User: The target is a four helix bundle protein from Bacteroidota: MKLEELNIYKSADEISDTIWSIVETWDYYKKDTLGKQLVRAADSISANIAEGYGRFFFKENRNFCSYSRGSLLETKNWLGKAFRRKMISNETYNSLIADLDSLHKSLNGYIKYIKQQASDKKPSKPIS

The starting antibody Fv, numbered sequentially along each chain, is: VH: EVTLKESGPALVKPTQTLTLTCTFSGFPLHTANRRKGWIRQPPGKALEWLANIYLSDSKDYNPSLKNRLTISKDTSKNQVVLTMTNMDPVDTATYYCARMRISAIVVWGQGTMVTVSS VL: DIQMTQSPSSLSASVGDRVTITCLASEDIGKNLAWYQQKPGKAPKLLIYAADNLESGVPSRFSGSGSGTDYTLTISSLQPEDFATYYCQQPVTEHFTFGGGTKVEIK

The predicted pose of the binder on its target:
């Protein structure tokens, strides 16, 4: 299975594209401060999944998926600030939080799957 | 309130091309064009996924039908379009437009029944 | 691709019964599993996502469980509106696959 077929990766990538399109509409000050942080955190979700997927060993893959989970929570933090500072609508905020919560649950399931594969001595490559 | 509504012909002859349109509304502005897809269900049978289209315009197709399917979108009209070539009676089904999220299909259209017969 | 096998294909039950439906995946799907309810002539409705998370607005009598390849949907006390067909589905890859369905009928 290719990385591009992995649903958690494609979903994280789409969430980061959505966040990019939002930040792109902000004025320079907002882009250069909160926007930078938000975009970096969001892009890191998929980037860490991709890096873990490229590892042969389950422990390394698991570690990068844990970093992805950390970036996911950081993204929620920056979205919360954007919402409270009236930089995004209530509907946009709630929709993105719902997407991130769903991604979080699926990522936890993927981490558990990788951990179980380690006890079976399989390569860290996802789902066969 | 978010909605998806399928439109297209109820009857198609074998070998013809089916075109289905999904019109969506009520989605938040920045997420309205997020991943959508098509699923079909033959009468009395299981659900079958057909295609997805993403915000980025990336597309996924069911491998068994890949050469017959084309999915596209028109973001100015809030529409997703599915085209399926060389229709056959076995393609008789209810076709659903859907909003896809990572863990599930979260919004389904009402479905449109397409019958393929002479 | 990941194949999903549901059992039973149909069952008969009475109002108030506890109903259990099983879904087996051809490989470990890491709790990436959804359950849908479909009534005749209607679109499916999401009940459970990520194996055991109840969708908003779904009655608490519905629950999901399982891990690895083995998953279960449980209806703790069947109600008249619960007579429907139930489908499991894996969203691990974009090649979504569904179980064959379980029809729950009135006894």
């Amino acid at each position: 299975m290719k990385l591009e077929e992995l649903n958690i990766y494609k979903s994280a990538d789409e969430i980061s594209d959505t966040i990019w399109s939002i930040v792109e509409t902000w004025d320079y000050y907002k882009k250069d401060t909160l926007g930078k942080q938000l975009v970096r955190a969001a892009d890191s979700i998929s980037a860490n999944i991709a890096e873990g997927y490229g590892r042969f060993f389950f422990k390394e893959n698991r570690n990068f998926c844990s970093y992805s989970r950390g970036s996911l929570l950081e993204t929620k933090n920056w979205l919360g600030k954007a919402f409270r500072r009236k930089m995004i609508s209530n509907e946009t905020y709630n929709s993105l939080i719902a997407d991130l919560d769903s991604l979080h649950k699926s990522l936890n399931g993927y981490i558990k799957y990788i951990k179980q594969q380690a006890s079976d001595k399989k390569p860290s490559k996802p789902i066969s | 309130e978010v909605t998806l509504k399928e439109s297209g012909p109820a009857l198609v002859k074998p070998t013809q091309t089916l075109t289905l349109t999904c019109t969506f509304s009520g989605f938040p502005l920045h997420t309205a064009n997020r991943r959508k897809g098509w699923i079909r269900q033959p009468p009395g049978k299981a659900l079958e996924w057909l295609a997805n289209i993403y915000l980025s315009d990336s597309k996924d197709y069911n491998p068994s039908l890949k050469n017959r399917l084309t999915i596209s979108k028109d973001t100015s009209k809030n529409q997703v379009v599915l085209t399926m070539t060389n229709m056959d009676p076995v393609d008789t089904a209810t076709y659903y437009c859907a909003r896809m999220r990572i863990s599930a299909i979260v919004v389904w259209g009402q479905g449109t029944m397409v019958t393929v017969s002479s | 691709d990941i194949q999903m096998t549901q059992s039973p294909s149909s069952l008969s039950a009475s109002v108030g019964d506890r109903v259990t439906i099983t879904c087996l995946a051809s490989e470990d799907i890491g709790k990436n599993l959804a359950w849908y309810q479909q009534k005749p002539g209607k679109a499916p409705k999401l009940l459970i996502y990520a194996a055991d998370n109840l969708e908003s607005g779904v009655p608490s009598r519905f629950s999901g469980s399982g891990s690895g390849t083995d998953y279960t949907l449980t209806i703790s006390s069947l109600q008249p509106e619960d007579f429907a067909t139930y489908y499991c589905q894996q969203p691990v890859t974009e090649h979504f696959t569904f179980g064959g369905g379980t029809k729950v009928e009135i006894k």

Reply: Every structure and binding outcome here is predicted, not measured.

User: What does heavy R35L/R101V do? Arg35 bonds with target Asn7, Ser11 and Glu14, and Arg101 forms a salt bridge with target Asp99.

Reply: It is predicted to weaken binding greatly, and no reliable pose emerges. Losing two positive charges that face acidic residues is a likely cause, though their effects cannot be separated here.

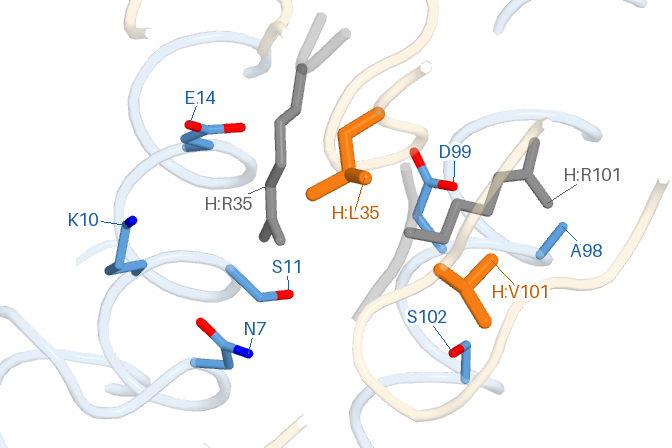
Heavy R35L/R101V is shown near target Glu14 and Asp99, with old side chains gray, new ones orange and target residues blue. Dashes in these pictures mark polar contacts in a single prediction; only those that persist from model to model count as bonds in the text.

User: And heavy R101N alone, at the contact with target Asp99?

Reply: Predicted affinity decreases sharply, again without a dependable pose. Asparagine is shorter and neutral, so it probably cannot replace arginine's packing and charge pairing.

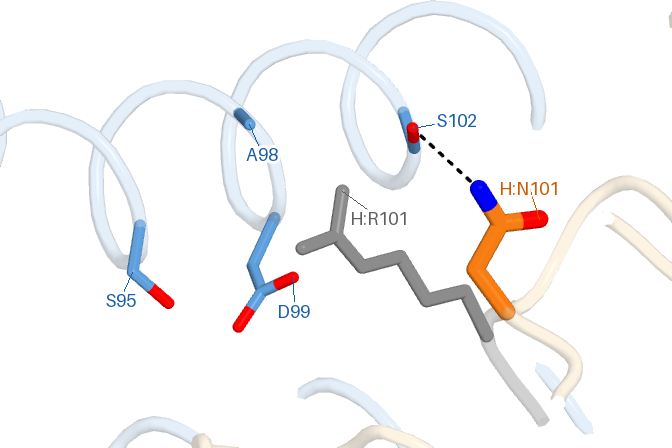
Heavy R101N is shown with target Ala98, Asp99 and Ser102.

User: Light Glu94 rests against target Glu5, a like charge. What about E94K?

Reply: This substitution is predicted to impair binding. The pose is too uncertain to explain why, but reversing the charge is evidently not enough.

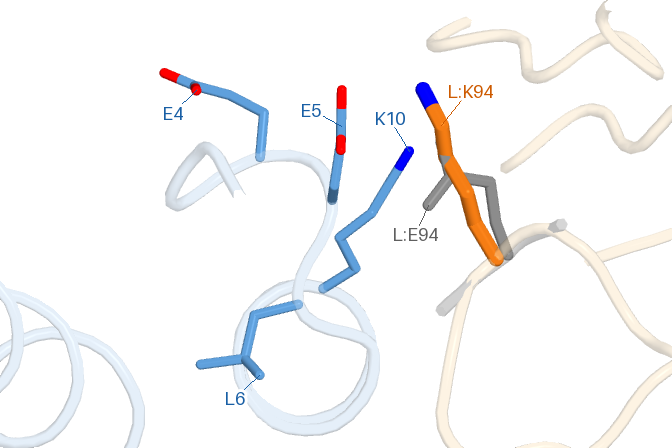
Light E94K is shown with target Glu5 and Lys10.

User: Light Glu27 has no stable contact with the target. Does E27S matter?

Reply: Predicted affinity is about the same. Serine makes no lasting contact either, so the starting sequence remains the working design.

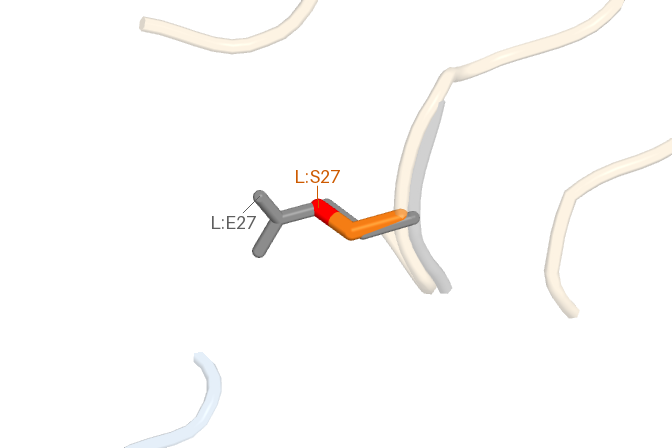
Light E27S is shown with the old binder overlaid on the new pose.

User: What if light Glu94, beside target Glu5, takes the substitution E94V?

Reply: Predicted affinity increases greatly, and this becomes the working design. Valine packs against target Glu5, Asn7 and Lys10, and its backbone hydrogen-bonds to that of Glu5. Light His95 also meets target Glu5 and heavy Ser58 bonds to target Lys10, though heavy Arg35 loses its salt bridge. With both charges nearby, a compact neutral residue may avoid the repulsion that either glutamate or lysine would face.

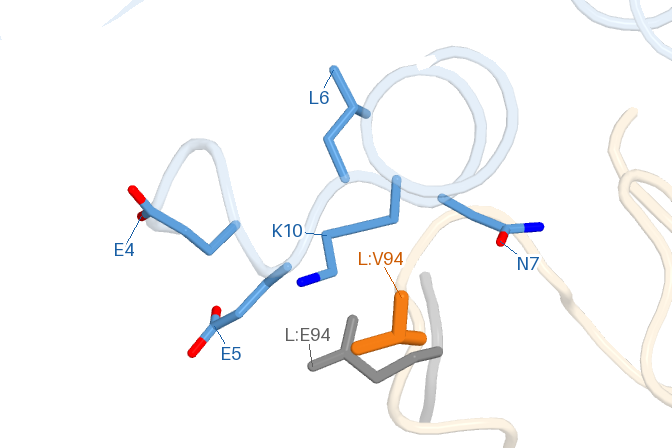
Light E94V is shown with target Glu5, Asn7 and Lys10.

User: Heavy Arg35 still hydrogen-bonds to target Asn7 and Ser11. How does R35E fare?

Reply: It is predicted to weaken binding. Both bonds disappear, leaving only the backbone bond to target Glu14. Glutamate cannot donate hydrogen bonds as arginine does, and probably suits this acidic neighborhood poorly.

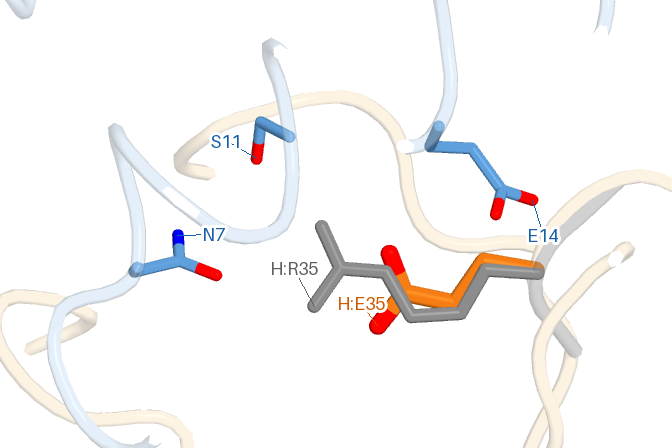
Heavy R35E is shown with target Asn7, Ser11 and Glu14.

User: Heavy Arg34 bridges target Glu14 and Asp99 and hydrogen-bonds to target Thr18. What happens with R34K?

Reply: Predicted affinity decreases. Lysine keeps the packing and the Asp99 salt bridge but loses the other two links, and heavy Leu55 loses contact with target Glu14. Arginine's broad guanidinium group likely reaches more partners than a single amine can.

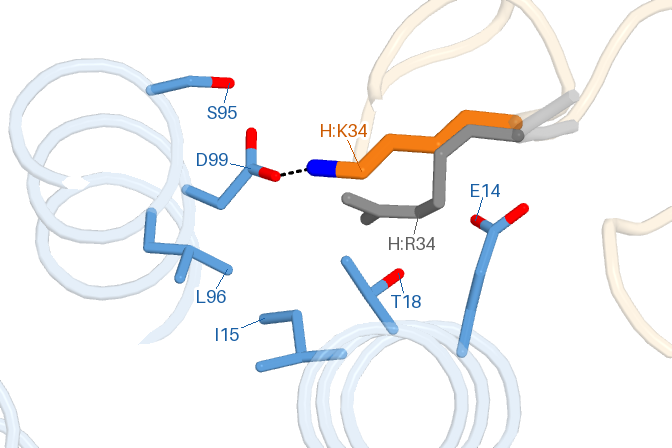
Heavy R34K is shown with target Glu14, Thr18 and Asp99.

User: Light Asn53 lies against target Lys105 and hydrogen-bonds to it. What about N53D?

Reply: Predicted binding hardly changes, and the variant is not kept. A salt bridge replaces the earlier contacts, perhaps an even trade given the cost of stripping water from a charge.

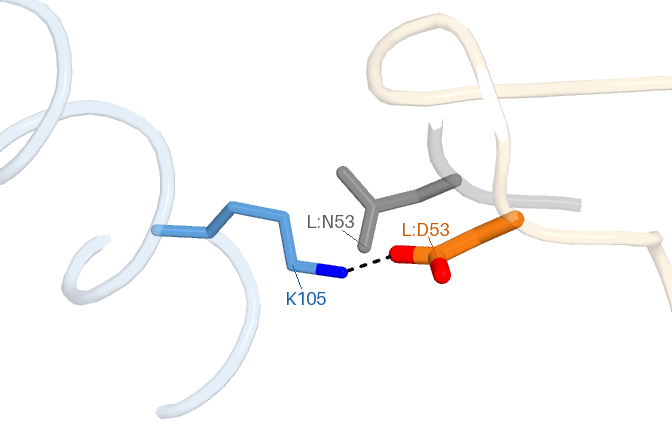
Light N53D is shown with target Lys105.

User: Light Gly30 only grazes target Gly109. What does G30M do?

Reply: It is predicted to strengthen binding and joins the working design. Methionine lies against target Gly109, Tyr110 and Tyr113, while heavy His30 gains a hydrogen bond to target Ser21. The flexible nonpolar side chain probably covers an aromatic patch that glycine leaves open.

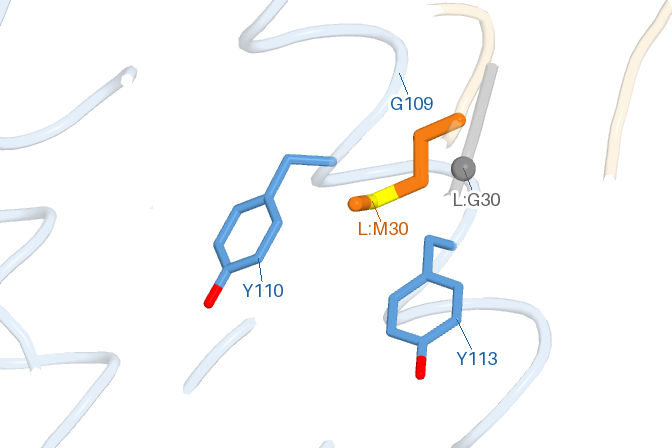
Light G30M is shown with target Gly109, Tyr110 and Tyr113.

User: And light N53D/V92L? Asn53 contacts target Lys105, and Val92 pairs with target Asn7 backbone to backbone.

Reply: Predicted affinity stays level, so neither is carried forward. Aspartate again forms its salt bridge, and leucine preserves the backbone bond, which presumably depends little on the side chain.

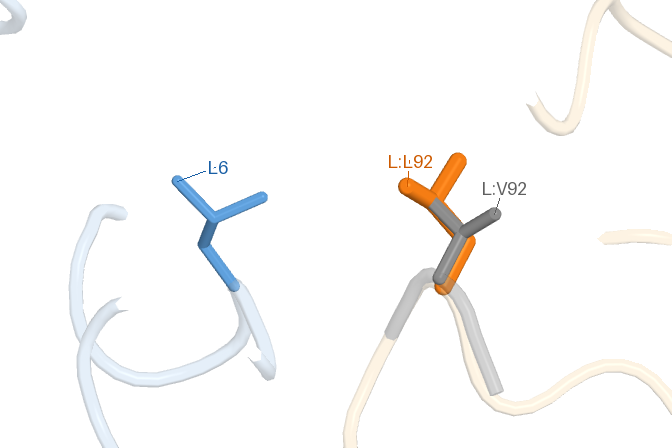
Light V92L is shown with target Leu6.

User: Light Thr93 touches target Met1. How does T93F do?

Reply: It is predicted to impair binding severely. Phenylalanine meets target Asn7 instead and the antibody shifts, losing the packing of heavy Pro28 on target Glu91 and heavy Arg34 on target Glu14. The ring may be too bulky for the previous arrangement.

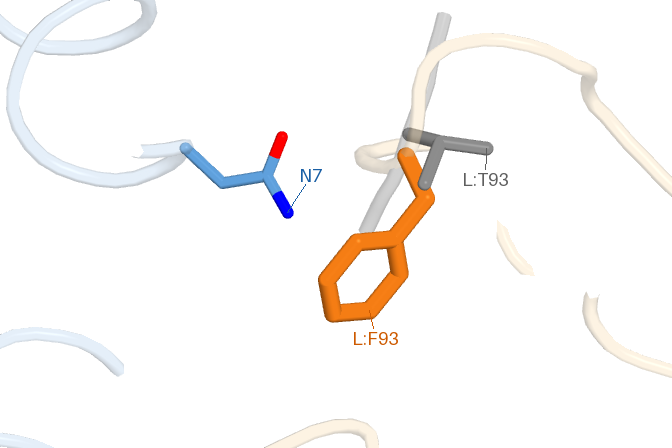
Light T93F is shown near target Asn7, with the old binder overlaid on the new pose.

User: What about heavy R34Q/light Y49Q? Arg34 links target Glu14, Thr18 and Asp99, while Tyr49 just brushes target Lys105.

Reply: The pair is predicted to weaken binding. Heavy Gln34 makes only a hydrogen bond to target Asp99, and light Gln49 scarcely reaches target Ser102. The lost salt bridges are a plausible cause, consistent with R34K, although the light substitution may contribute.

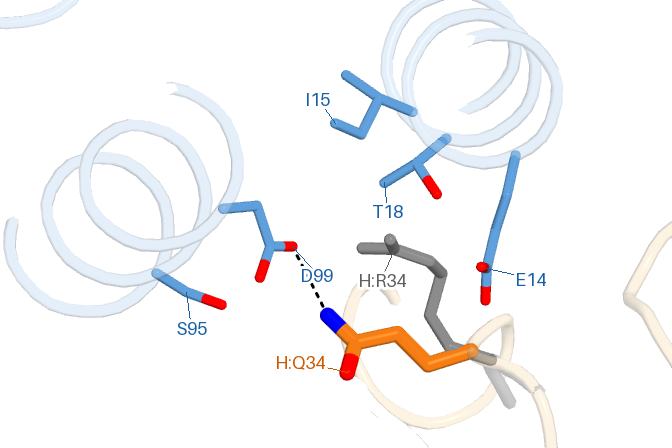
Heavy R34Q is shown with target Glu14, Thr18 and Asp99.

User: Heavy Ser56 makes marginal contact with target Asp17. What follows from S56P?

Reply: Predicted affinity decreases steeply. Proline has no persistent contact, and the network around target Glu14 rearranges, with its salt bridge passing from heavy Arg34 to heavy Arg35. Proline's constrained backbone may reshape CDR-H2 and disturb its neighbors.

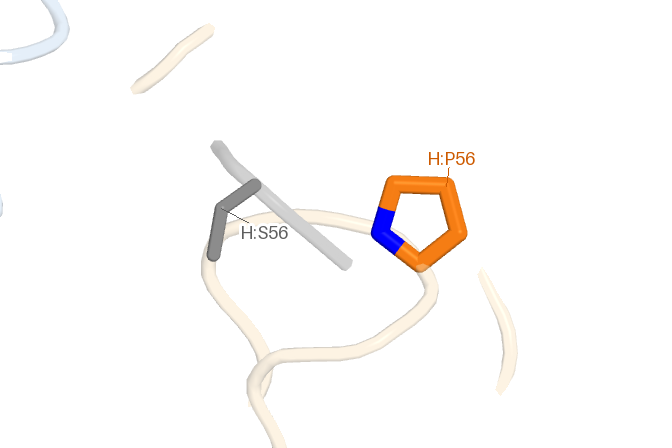
Heavy S56P is shown with the old binder overlaid on the new pose.

User: And heavy Y54Q/I102Y? Tyr54 lies on target Lys10 and Glu14, while Ile102 sits among target Ser11, Asp99, Ser102 and Leu103, with a backbone bond to Asn7.

Reply: This variant is predicted to weaken binding greatly. Heavy Gln54 hydrogen-bonds to target Glu14 but misses Lys10. Heavy Tyr102 leaves target Asn7, Ser11 and Leu103 and rests on Ala98, Asp99 and Ser102. Tyrosine may be too large to settle between the helices, but neither substitution is tested alone.

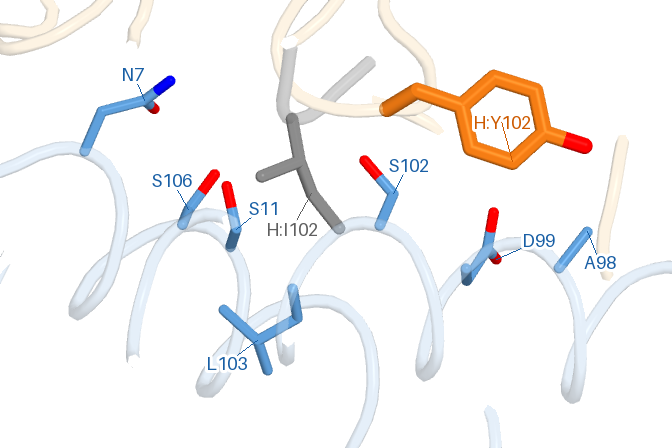
Heavy I102Y is shown with target Asn7, Ala98, Asp99 and Ser102.

User: Light Asn32 hydrogen-bonds to target Ser106, and the backbone of light Pro91 to target Asn7. What does N32L/P91L change?

Reply: Predicted binding is essentially unchanged, and the working design stays as it is. Light Leu91 retains the backbone bond, and light Leu32 packs against target Ser106, possibly offsetting the lost hydrogen bond.

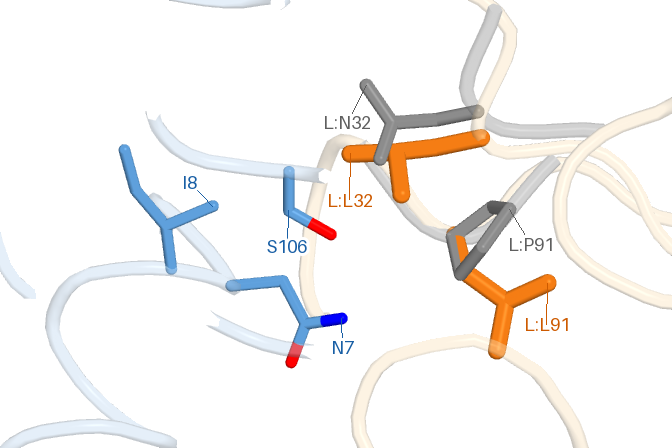
Light N32L/P91L is shown with target Asn7, Ile8 and Ser106.

User: How about heavy L29K/I102S? Leu29 has no regular target contact, and Ile102 sits between target Ser11 and Leu103.

Reply: Together they are predicted to improve binding, and both enter the working design. Heavy Ser102 keeps the backbone bond to target Asn7, adds one to target Ser102 and hydrogen-bonds to target Ser106. Heavy Lys29 finds no lasting partner, but nearby heavy Thr31 now engages target Ser95 and Leu96. The gain could reflect a better polar fit, an adjustment of CDR-H1, or both.

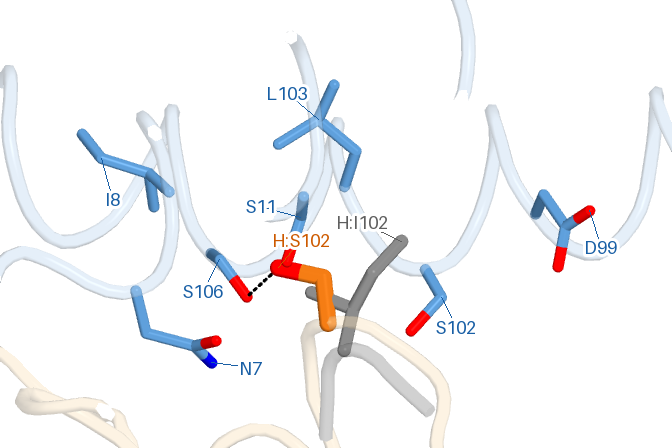
Heavy I102S is shown with target Asn7, Ser102, Leu103 and Ser106.

User: Light Val92 bonds to the backbone of target Asn7. What does V92R do?

Reply: Predicted affinity holds steady, and the substitution is not kept. The bond persists with arginine, as with leucine, suggesting that this position works mainly through its backbone.

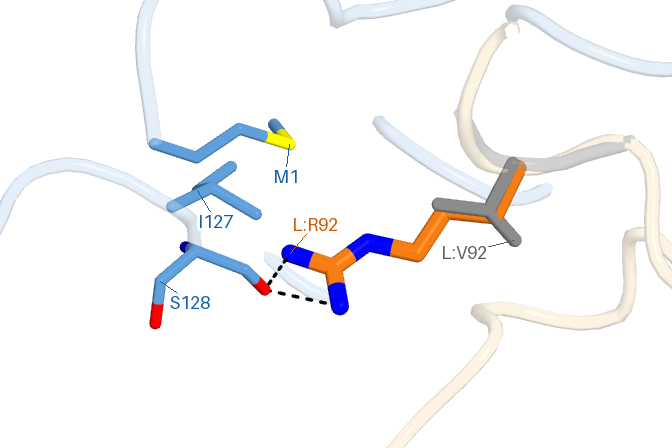
Light V92R is shown with target Met1, Ile127 and Ser128.

User: Which design ranks highest overall?

Reply: The one carrying light G30M/E94V and heavy L29K/I102S, which is predicted to bind far more strongly than the start: VH: EVTLKESGPALVKPTQTLTLTCTFSGFPKHTANRRKGWIRQPPGKALEWLANIYLSDSKDYNPSLKNRLTISKDTSKNQVVLTMTNMDPVDTATYYCARMRSSAIVVWGQGTMVTVSS VL: DIQMTQSPSSLSASVGDRVTITCLASEDIMKNLAWYQQKPGKAPKLLIYAADNLESGVPSRFSGSGSGTDYTLTISSLQPEDFATYYCQQPVTVHFTFGGGTKVEIK

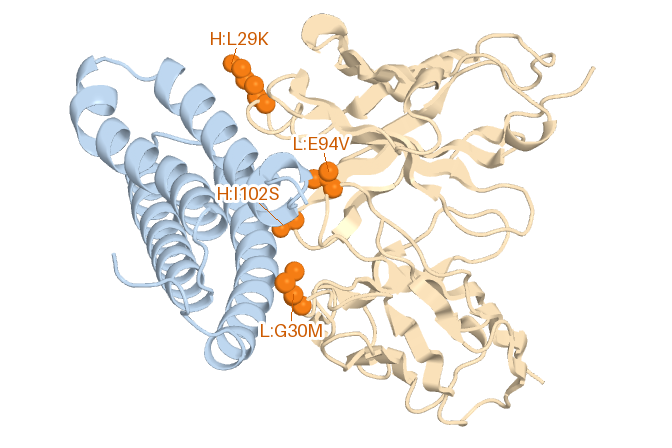
The final complex is shown with the target pale blue, the binder pale orange and the substituted side chains as orange spheres.

User: What does this target want from a binder?

Reply: The predictions favor arginines at heavy 34, 35 and 101, facing target Glu14, Asp99 and their polar neighbors. They favor a compact neutral residue at light 94, beside target Glu5 and Lys10, and a nonpolar one such as methionine at light 30, against target Tyr110 and Tyr113. Serine suits heavy 102, at least alongside heavy Lys29. Heavy Tyr54 and Leu55 supply packing around target Glu14, while light 91 and 92 hold target Asn7 through their backbones and tolerate the side chains tried.

The predictions argue against replacing those arginines, even with lysine at heavy 34, and against either charge at light 94, a bulky ring at light 93, proline at heavy 56 and the heavy Y54Q/I102Y combination.